Biochemist: The target is an ATP-binding cassette domain-containing protein from Mycetocola: MPVVTVSQVSKSFRGVRLFRDVSFGIEPGTLTLVSGVEGVGKTQLLRLLCGLAVPDSGTVTIDSAYLTFGQTLPESFGIIIDRPRFIARRTGVQNLRELALIRRLVSEEQIHDTMRLLELDPTLALPVFQYTPAMRQQLALAQALMENPRVLILDEPFRLLPSTVSERLVGILQDLVNTGVTIVISGEVPADIRALSTRELRIDAETVTAI

The starting design is a 69-residue minibinder: MDREEAREKLYQLAKSFMHQPKDKEDFKIFDKAKKFINKLVKEGLVSEEKAKHALNIISDLKEEFLEEQ

Predicted starting complex, target first:
Amino acid sequence: MPVVTVSQVSKSFRGVRLFRDVSFGIEPGTLTLVSGVEGVGKTQLLRLLCGLAVPDSGTVTIDSAYLTFGQTLPESFGIIIDRPRFIARRTGVQNLRELALIRRLVSEEQIHDTMRLLELDPTLALPVFQYTPAMRQQLALAQALMENPRVLILDEPFRLLPSTVSERLVGILQDLVNTGVTIVISGEVPADIRALSTRELRIDAETVTAI
Amino acid sequence: MDREEAREKLYQLAKSFMHQPKDKEDFKIFDKAKKFINKLVKEGLVSEEKAKHALNIISDLKEEFLEEQ
Repeated sequence: MPVVTVSQVSKSFRGVRLFRDVSFGIEPGTLTLVSGVEGVGKTQLLRLLCGLAVPDSGTVTIDSAYLTFGQTLPESFGIIIDRPRFIARRTGVQNLRELALIRRLVSEEQIHDTMRLLELDPTLALPVFQYTPAMRQQLALAQALMENPRVLILDEPFRLLPSTVSERLVGILQDLVNTGVTIVISGEVPADIRALSTRELRIDAETVTAI
Repeated sequence: MDREEAREKLYQLAKSFMHQPKDKEDFKIFDKAKKFINKLVKEGLVSEEKAKHALNIISDLKEEFLEEQ
């Protein structure tokens, strides 16, 4: 049973047709790559997969196993779409805490552990507006991972990362796929991640083709 | 809608604002979100505490959007 099924979807964004009658599925426990040139629709495809965008026609169906009540918003997805915004005047840990306290699924200690895993100090008193682009990407990854997602939808997760963090992320994603987490990644990835992937979806000229 | 579903909708709403496209944001989406959250609290579907966390996220992002113009 696919985690997400895209059936005959067409979608325009800001007056530009991105997809015309595209169909594909995301298989559970796999790592899928999404490729295509800048501006071709990678981010909008990921928005459709996680329910943040609605197709103009066709359907996007998330398997009920990933929904608490059978609605369209998945509870178990960790996401990075484009560049997530954070509360600029608060620290990284304060940002993650505000989100985590809504559901209370993980402890303060788990938030700290996830930040440390991504080499971001949870005790850093620096507000996010003073973070480097690399630190913001590390925080976005911590946000996506901290609540033990069953599915990860990650828009260019390796972009801007220091090499040591990138190597650590490779190990994290390898372990998650091996334990059954479903992962979708757009953009350039290290060779080890490309080797781990079992499918690539190429966006070109309003089509999505498995290669 | 039961309380568990409402809590998940509250969480996903807050998370969606973190991923909102910059050029599609307008003041109506922030006000609509606040109205929805206040309705959930009024109907007893989420606690004021949980609603406050979501409102902090949405309101602080709205203020940053206004400052960026």

Where do they meet?

Structural biologist: Binder helix 1 lies along the target stretch from Phe69 to Phe86 and reaches Leu99, Ile102 and Arg103. Binder helix 3 faces target Ile87, Ala88 and Arg90, plus the segment from Glu98 to Arg104. Every structure here, and the score behind every outcome, is computed rather than measured.

Biochemist: The start is our reference until something beats it. What does p.Gln20Glu/p.Asn56Lys do?

Structural biologist: It is far inferior by the score. In binder helix 3, Asn56 hydrogen-bonds to target Glu98; lysine loses that bond and sits near the positive target Arg90. Binder loop residue 20 keeps its backbone bond to target Arg85. Repulsion is a plausible cause, though neither substitution is tested alone.

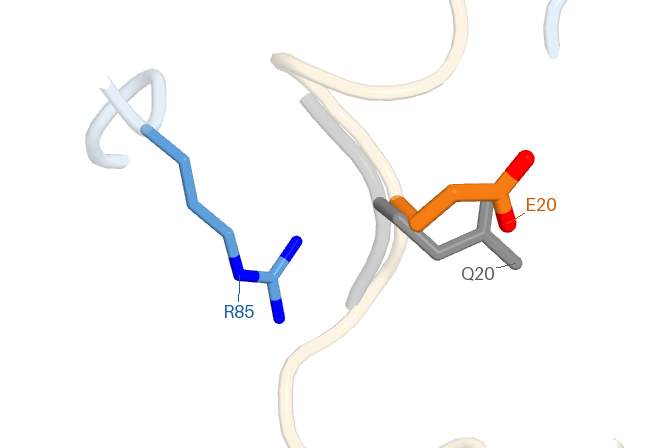
The p.Gln20Glu substitution beside target Arg85, with the old side chain gray, the new one orange and the target blue. In every panel, a dashed line is a polar contact in that particular model; the text follows the consensus of the predictions, so the two can differ.

Biochemist: And p.Ala14Gly/p.Glu25Asp?

Structural biologist: That design is predicted to bind more weakly. Binder residue 14 only grazes the target either way, and loop residue 25 has no lasting contact. Glycine may destabilize helix 1, where Met18 loses touch with target Leu99.

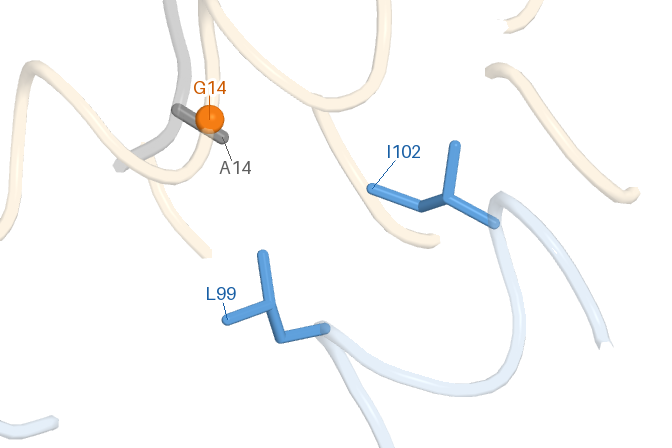
The p.Ala14Gly substitution with target Leu99 and Ile102.

Biochemist: What about p.Asp2Phe/p.Met18Ile?

Structural biologist: It is inferior by the score. Binder Met18 rests against target Phe86, Leu99 and Gln143. Isoleucine keeps Leu99 and the backbone bond with target Arg85, but trades Phe86 and Gln143 for Pro84. A shorter, branched side chain may lack the reach. Binder Phe2 finds no steady partner and could also contribute.

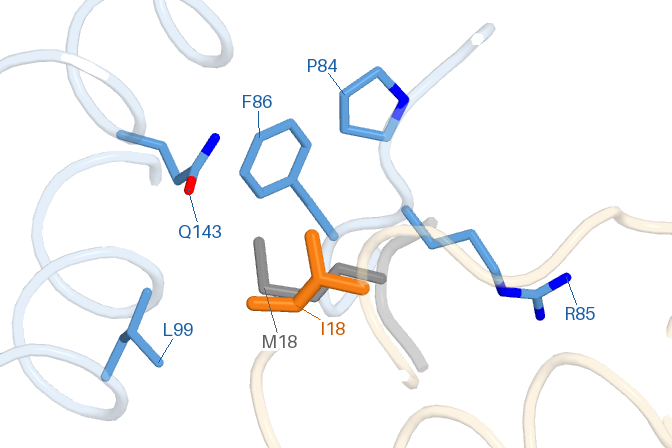
The p.Met18Ile substitution among target Pro84, Arg85, Phe86, Leu99 and Gln143.

Biochemist: How does p.Arg7Lys/p.Ala14Val fare?

Structural biologist: It is about level with the reference. Both new helix 1 side chains lean on target Ile102, while binder Asn56 loses its bond to target Glu98 and binder Ile57 leaves target Leu99. Gains and losses may cancel.

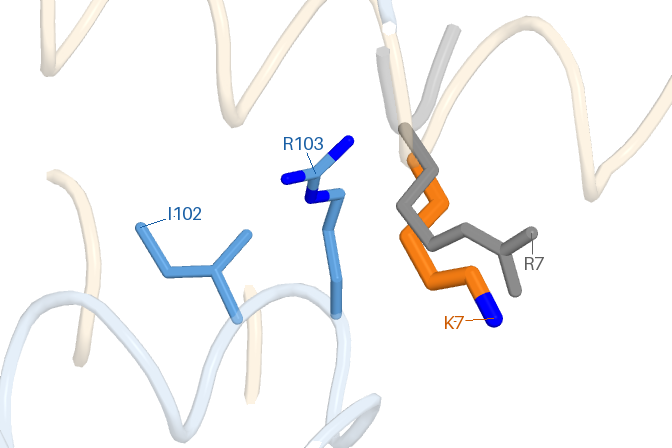
The p.Arg7Lys substitution beside target Ile102 and Arg103.

Biochemist: What comes of p.Pro21Ile/p.Lys34Leu?

Structural biologist: Predicted binding hardly changes, so the start remains the reference. Binder loop residue 21 exchanges contact with target Arg47 for a backbone hydrogen bond to Arg85. Binder residue 34, in helix 2, has no stable target contact in either form.

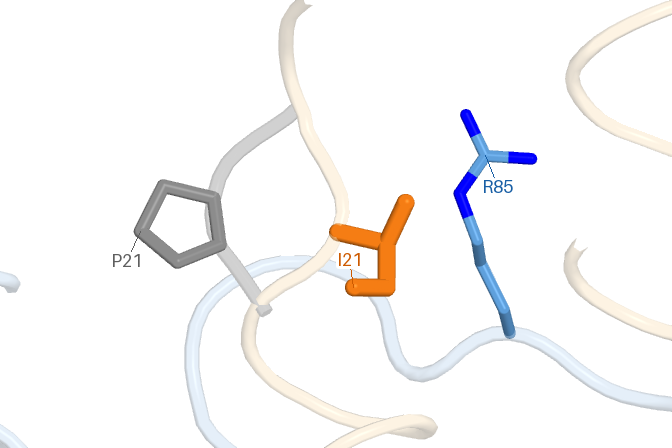
The p.Pro21Ile substitution near target Arg85, with the old binder laid onto the new pose.

Biochemist: And p.His19Tyr/p.Glu64Gln?

Structural biologist: This pair is predicted to bind more tightly and becomes the reference. Binder Tyr19 keeps histidine's contacts with target Arg47, Ile79, Ile80, Ile81 and Pro84, reaches Leu52, and adds hydrogen bonds to Gln143 and the Ile79 backbone. In helix 3, binder Gln64 retains a bond to the target Ala88 backbone, adds another to the Phe86 backbone and touches Ile87. An amide can both donate and accept hydrogen bonds, which may suit exposed backbone. Either substitution could supply the gain.

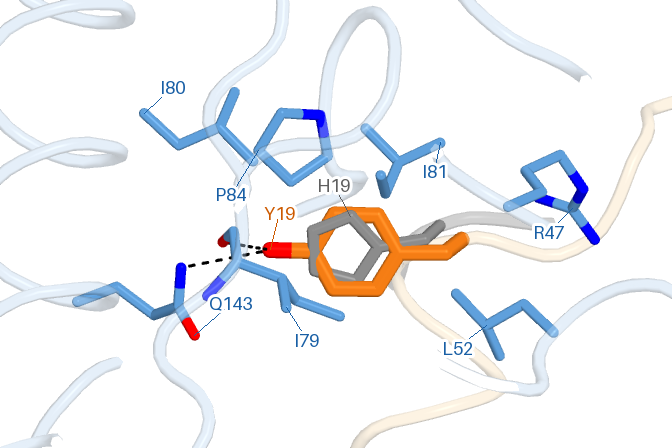
The p.His19Tyr substitution among target Arg47, Leu52, Ile79, Ile80, Ile81, Pro84 and Gln143.

Biochemist: What does p.Lys50Arg/p.Asp60Ser do?

Structural biologist: It is superior by the score, and both helix 3 substitutions join the reference. Binder Lys50 simply lies against target Ile102, whereas arginine hydrogen-bonds to that residue's backbone and rests against target Arg104 despite their like charges. Binder Ser60 stays on target Ile87 but gives up aspartate's salt bridge to Arg90. Arginine's new contacts may outweigh that loss, but this round cannot divide the credit.

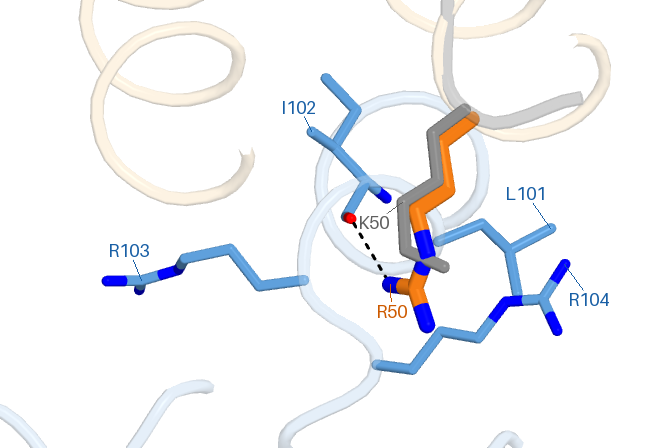
The p.Lys50Arg substitution with target Leu101, Ile102, Arg103 and Arg104.

Biochemist: How about p.Glu8Lys/p.Arg50Glu?

Structural biologist: The prediction is that it binds more weakly. In helix 1, binder Lys8 forms a salt bridge with target Glu75, but loses glutamate's bridge to Arg103 and its contact with Phe69. Binder Glu50 loses the bond to the target Ile102 backbone and makes no bridge to Arg104. Both reversals look complementary in charge, yet together they seem to cost more than they return.

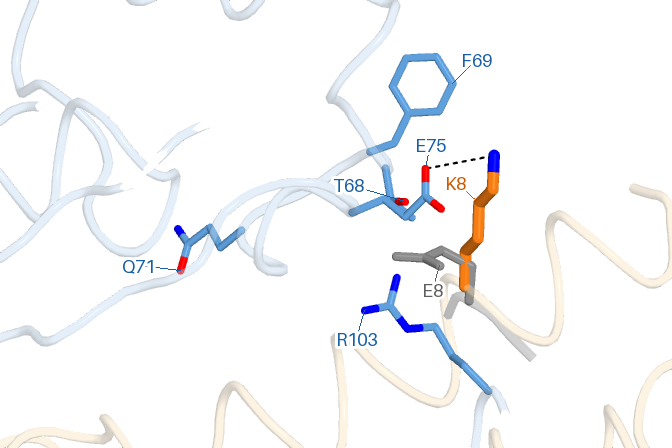
The p.Glu8Lys substitution among target Thr68, Phe69, Gln71, Glu75 and Arg103.

Biochemist: And p.Gln12Asn/p.Met18Gln?

Structural biologist: The score is about the same. The shorter binder Asn12 loses target Leu73 and the bond to the Pro74 backbone. Binder Gln18 hydrogen-bonds to target Gln143 and the Arg85 backbone, while binder Tyr19 loses its own bond to Gln143. Unbranched like methionine, glutamine may fit well enough to offset these losses.

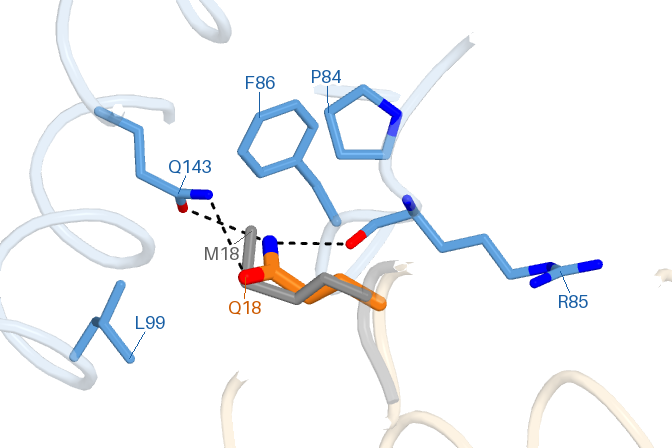
The p.Met18Gln substitution among target Pro84, Arg85, Phe86, Leu99 and Gln143.

Biochemist: What happens with p.Arg7Ile/p.His53Arg?

Structural biologist: It roughly ties with the reference. Binder Ile7 settles against target Arg103. Binder Arg53 turns histidine's hydrogen bond with target Glu98 into a salt bridge and stays against Leu101. Elsewhere, binder Glu68 loses its bridge to target Arg85, perhaps balancing any benefit.

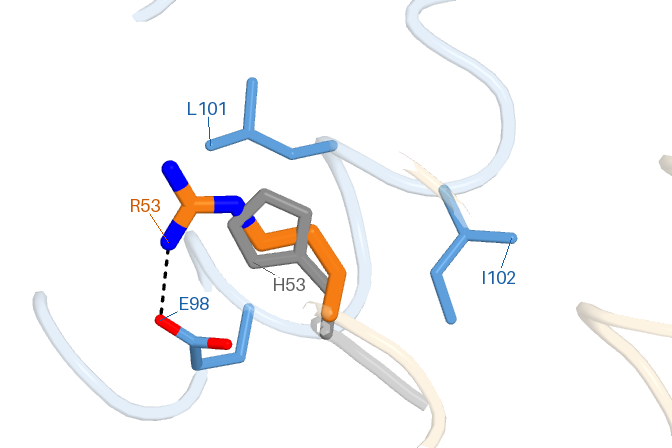
The p.His53Arg substitution beside target Glu98, Leu101 and Ile102.

Biochemist: And with p.Lys9Leu/p.Pro21Gln?

Structural biologist: Binding is expected to be similar. Binder Leu9 touches target Gln71 as lysine does, so that contact apparently needs no charge. Binder Gln21 keeps target Arg47 and adds Phe13, while binder Glu4 and Glu8 slip off target Phe69.

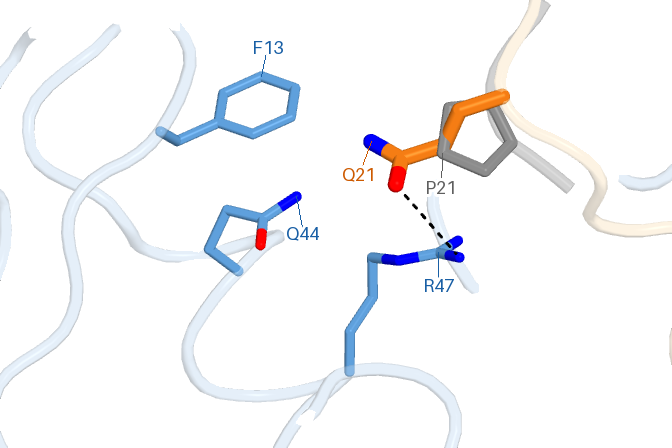
The p.Pro21Gln substitution with target Phe13, Gln44 and Arg47.

Biochemist: How does p.Glu5Gln/p.Arg7Ile compare?

Structural biologist: The score barely moves. Binder residue 5 shifts from target Phe69 to Thr68, and binder Ile7 again meets target Arg103. The beginning of helix 1 seems able to rearrange its contacts at little cost.

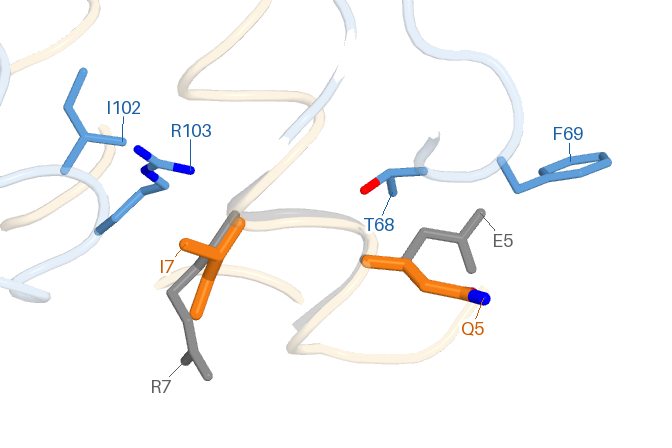
The p.Glu5Gln/p.Arg7Ile substitutions with target Thr68, Phe69, Ile102 and Arg103.

Biochemist: What about p.Tyr19His/p.Pro21Ile?

Structural biologist: It is about even with the reference. Binder His19 loses tyrosine's extra hydrogen bonds and target Leu52, but still nestles among Ile79, Ile80, Ile81 and Pro84. Binder Ile21 has no lasting contact. These losses do not explain a tie. It suggests that Gln64 may matter in the earlier gain, although the change at 21 prevents a clean comparison.

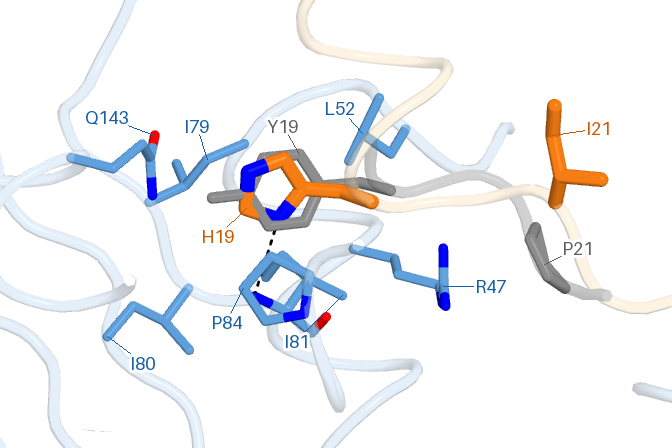
The p.Tyr19His/p.Pro21Ile substitutions with target Arg47, Leu52, Ile79, Ile80, Ile81, Pro84 and Gln143.

Biochemist: And p.Glu8Gln/p.Leu10Ala?

Structural biologist: Modelled binding is essentially unchanged. Binder Gln8 holds target Arg103 through a hydrogen bond instead of a salt bridge, and no longer puts negative charge beside target Glu75. That relief may compensate for the small binder Ala10, which only brushes target Ile102.

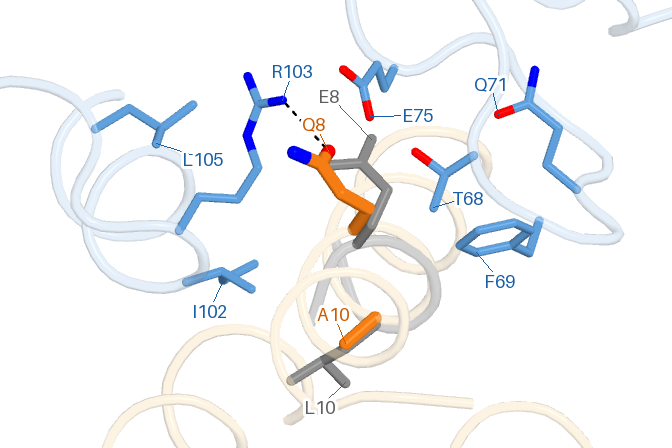
The p.Glu8Gln/p.Leu10Ala substitutions with target Phe69, Glu75, Ile102, Arg103 and their neighbours.

Biochemist: What does p.Glu8Ser/p.Ile57Lys do?

Structural biologist: It is predicted to bind far more weakly. In helix 3, binder Ile57 sits against target Glu98 and Leu99; lysine leaves both for Ile87, and its charge may suit this largely hydrophobic patch poorly. Binder Ser8 bonds to target Glu75 but loses Arg103, and binder Gln12 and Lys15 also shed contacts. Either substitution could be responsible.

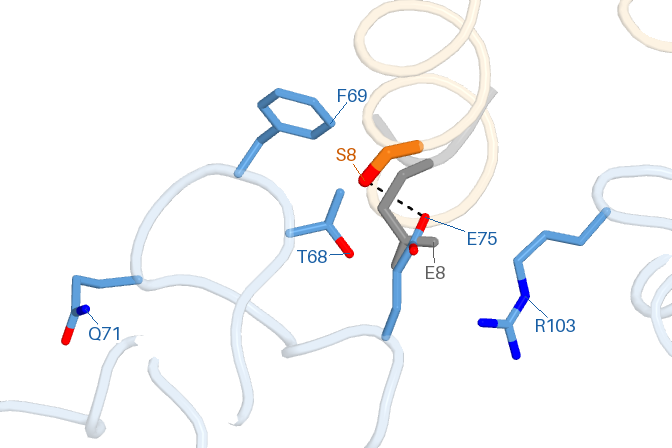
The p.Glu8Ser substitution among target Thr68, Phe69, Gln71, Glu75 and Arg103.

Biochemist: Which design is best overall?

Structural biologist: The reference carrying p.His19Tyr/p.Lys50Arg/p.Asp60Ser/p.Glu64Gln, which is superior to the start by the score and has a confidently predicted interface. Its sequence is: MDREEAREKLYQLAKSFMYQPKDKEDFKIFDKAKKFINKLVKEGLVSEERAKHALNIISSLKEQFLEEQ

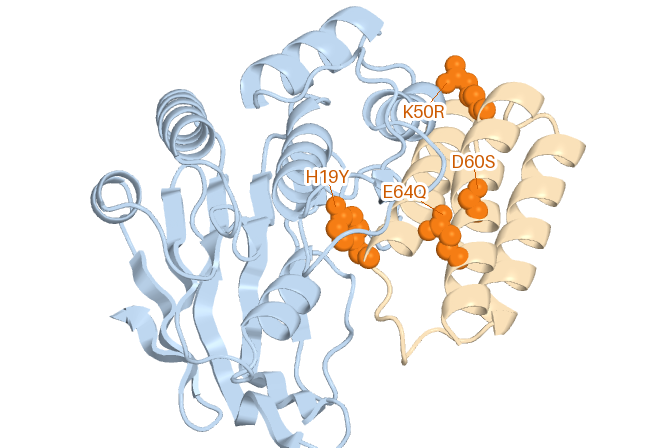
The whole final complex, with the target pale blue, the binder pale orange and the side chains that differ from the start as orange spheres.

Biochemist: So what does this target want from a binder?

Structural biologist: The predictions favor two helices that cover hydrophobic patches and hydrogen-bond to exposed target backbone. Because the substitutions come in pairs, preferences at single positions are inferences.

On binder helix 1, they favor a long, unbranched methionine or glutamine at 18, an aromatic tyrosine or histidine at 19 against target Ile79 to Ile81, and glutamate or glutamine at 8 to engage target Arg103. Binder Tyr11 bonds to target Arg103 and Glu147, and binder Lys15 to the target Phe77 backbone, though neither is varied.

On binder helix 3, they favor Arg50 and Gln64 for backbone bonds, histidine or arginine at 53 and asparagine at 56 facing target Glu98, and hydrophobic isoleucine at 57. Serine suffices at 60, and binder positions 5, 7, 9 and 21 appear tolerant.

The predictions argue against lysine at binder position 56 or 57, each part of a large drop, and against glycine at 14, isoleucine at 18, and reversing the charges at 8 and 50 together.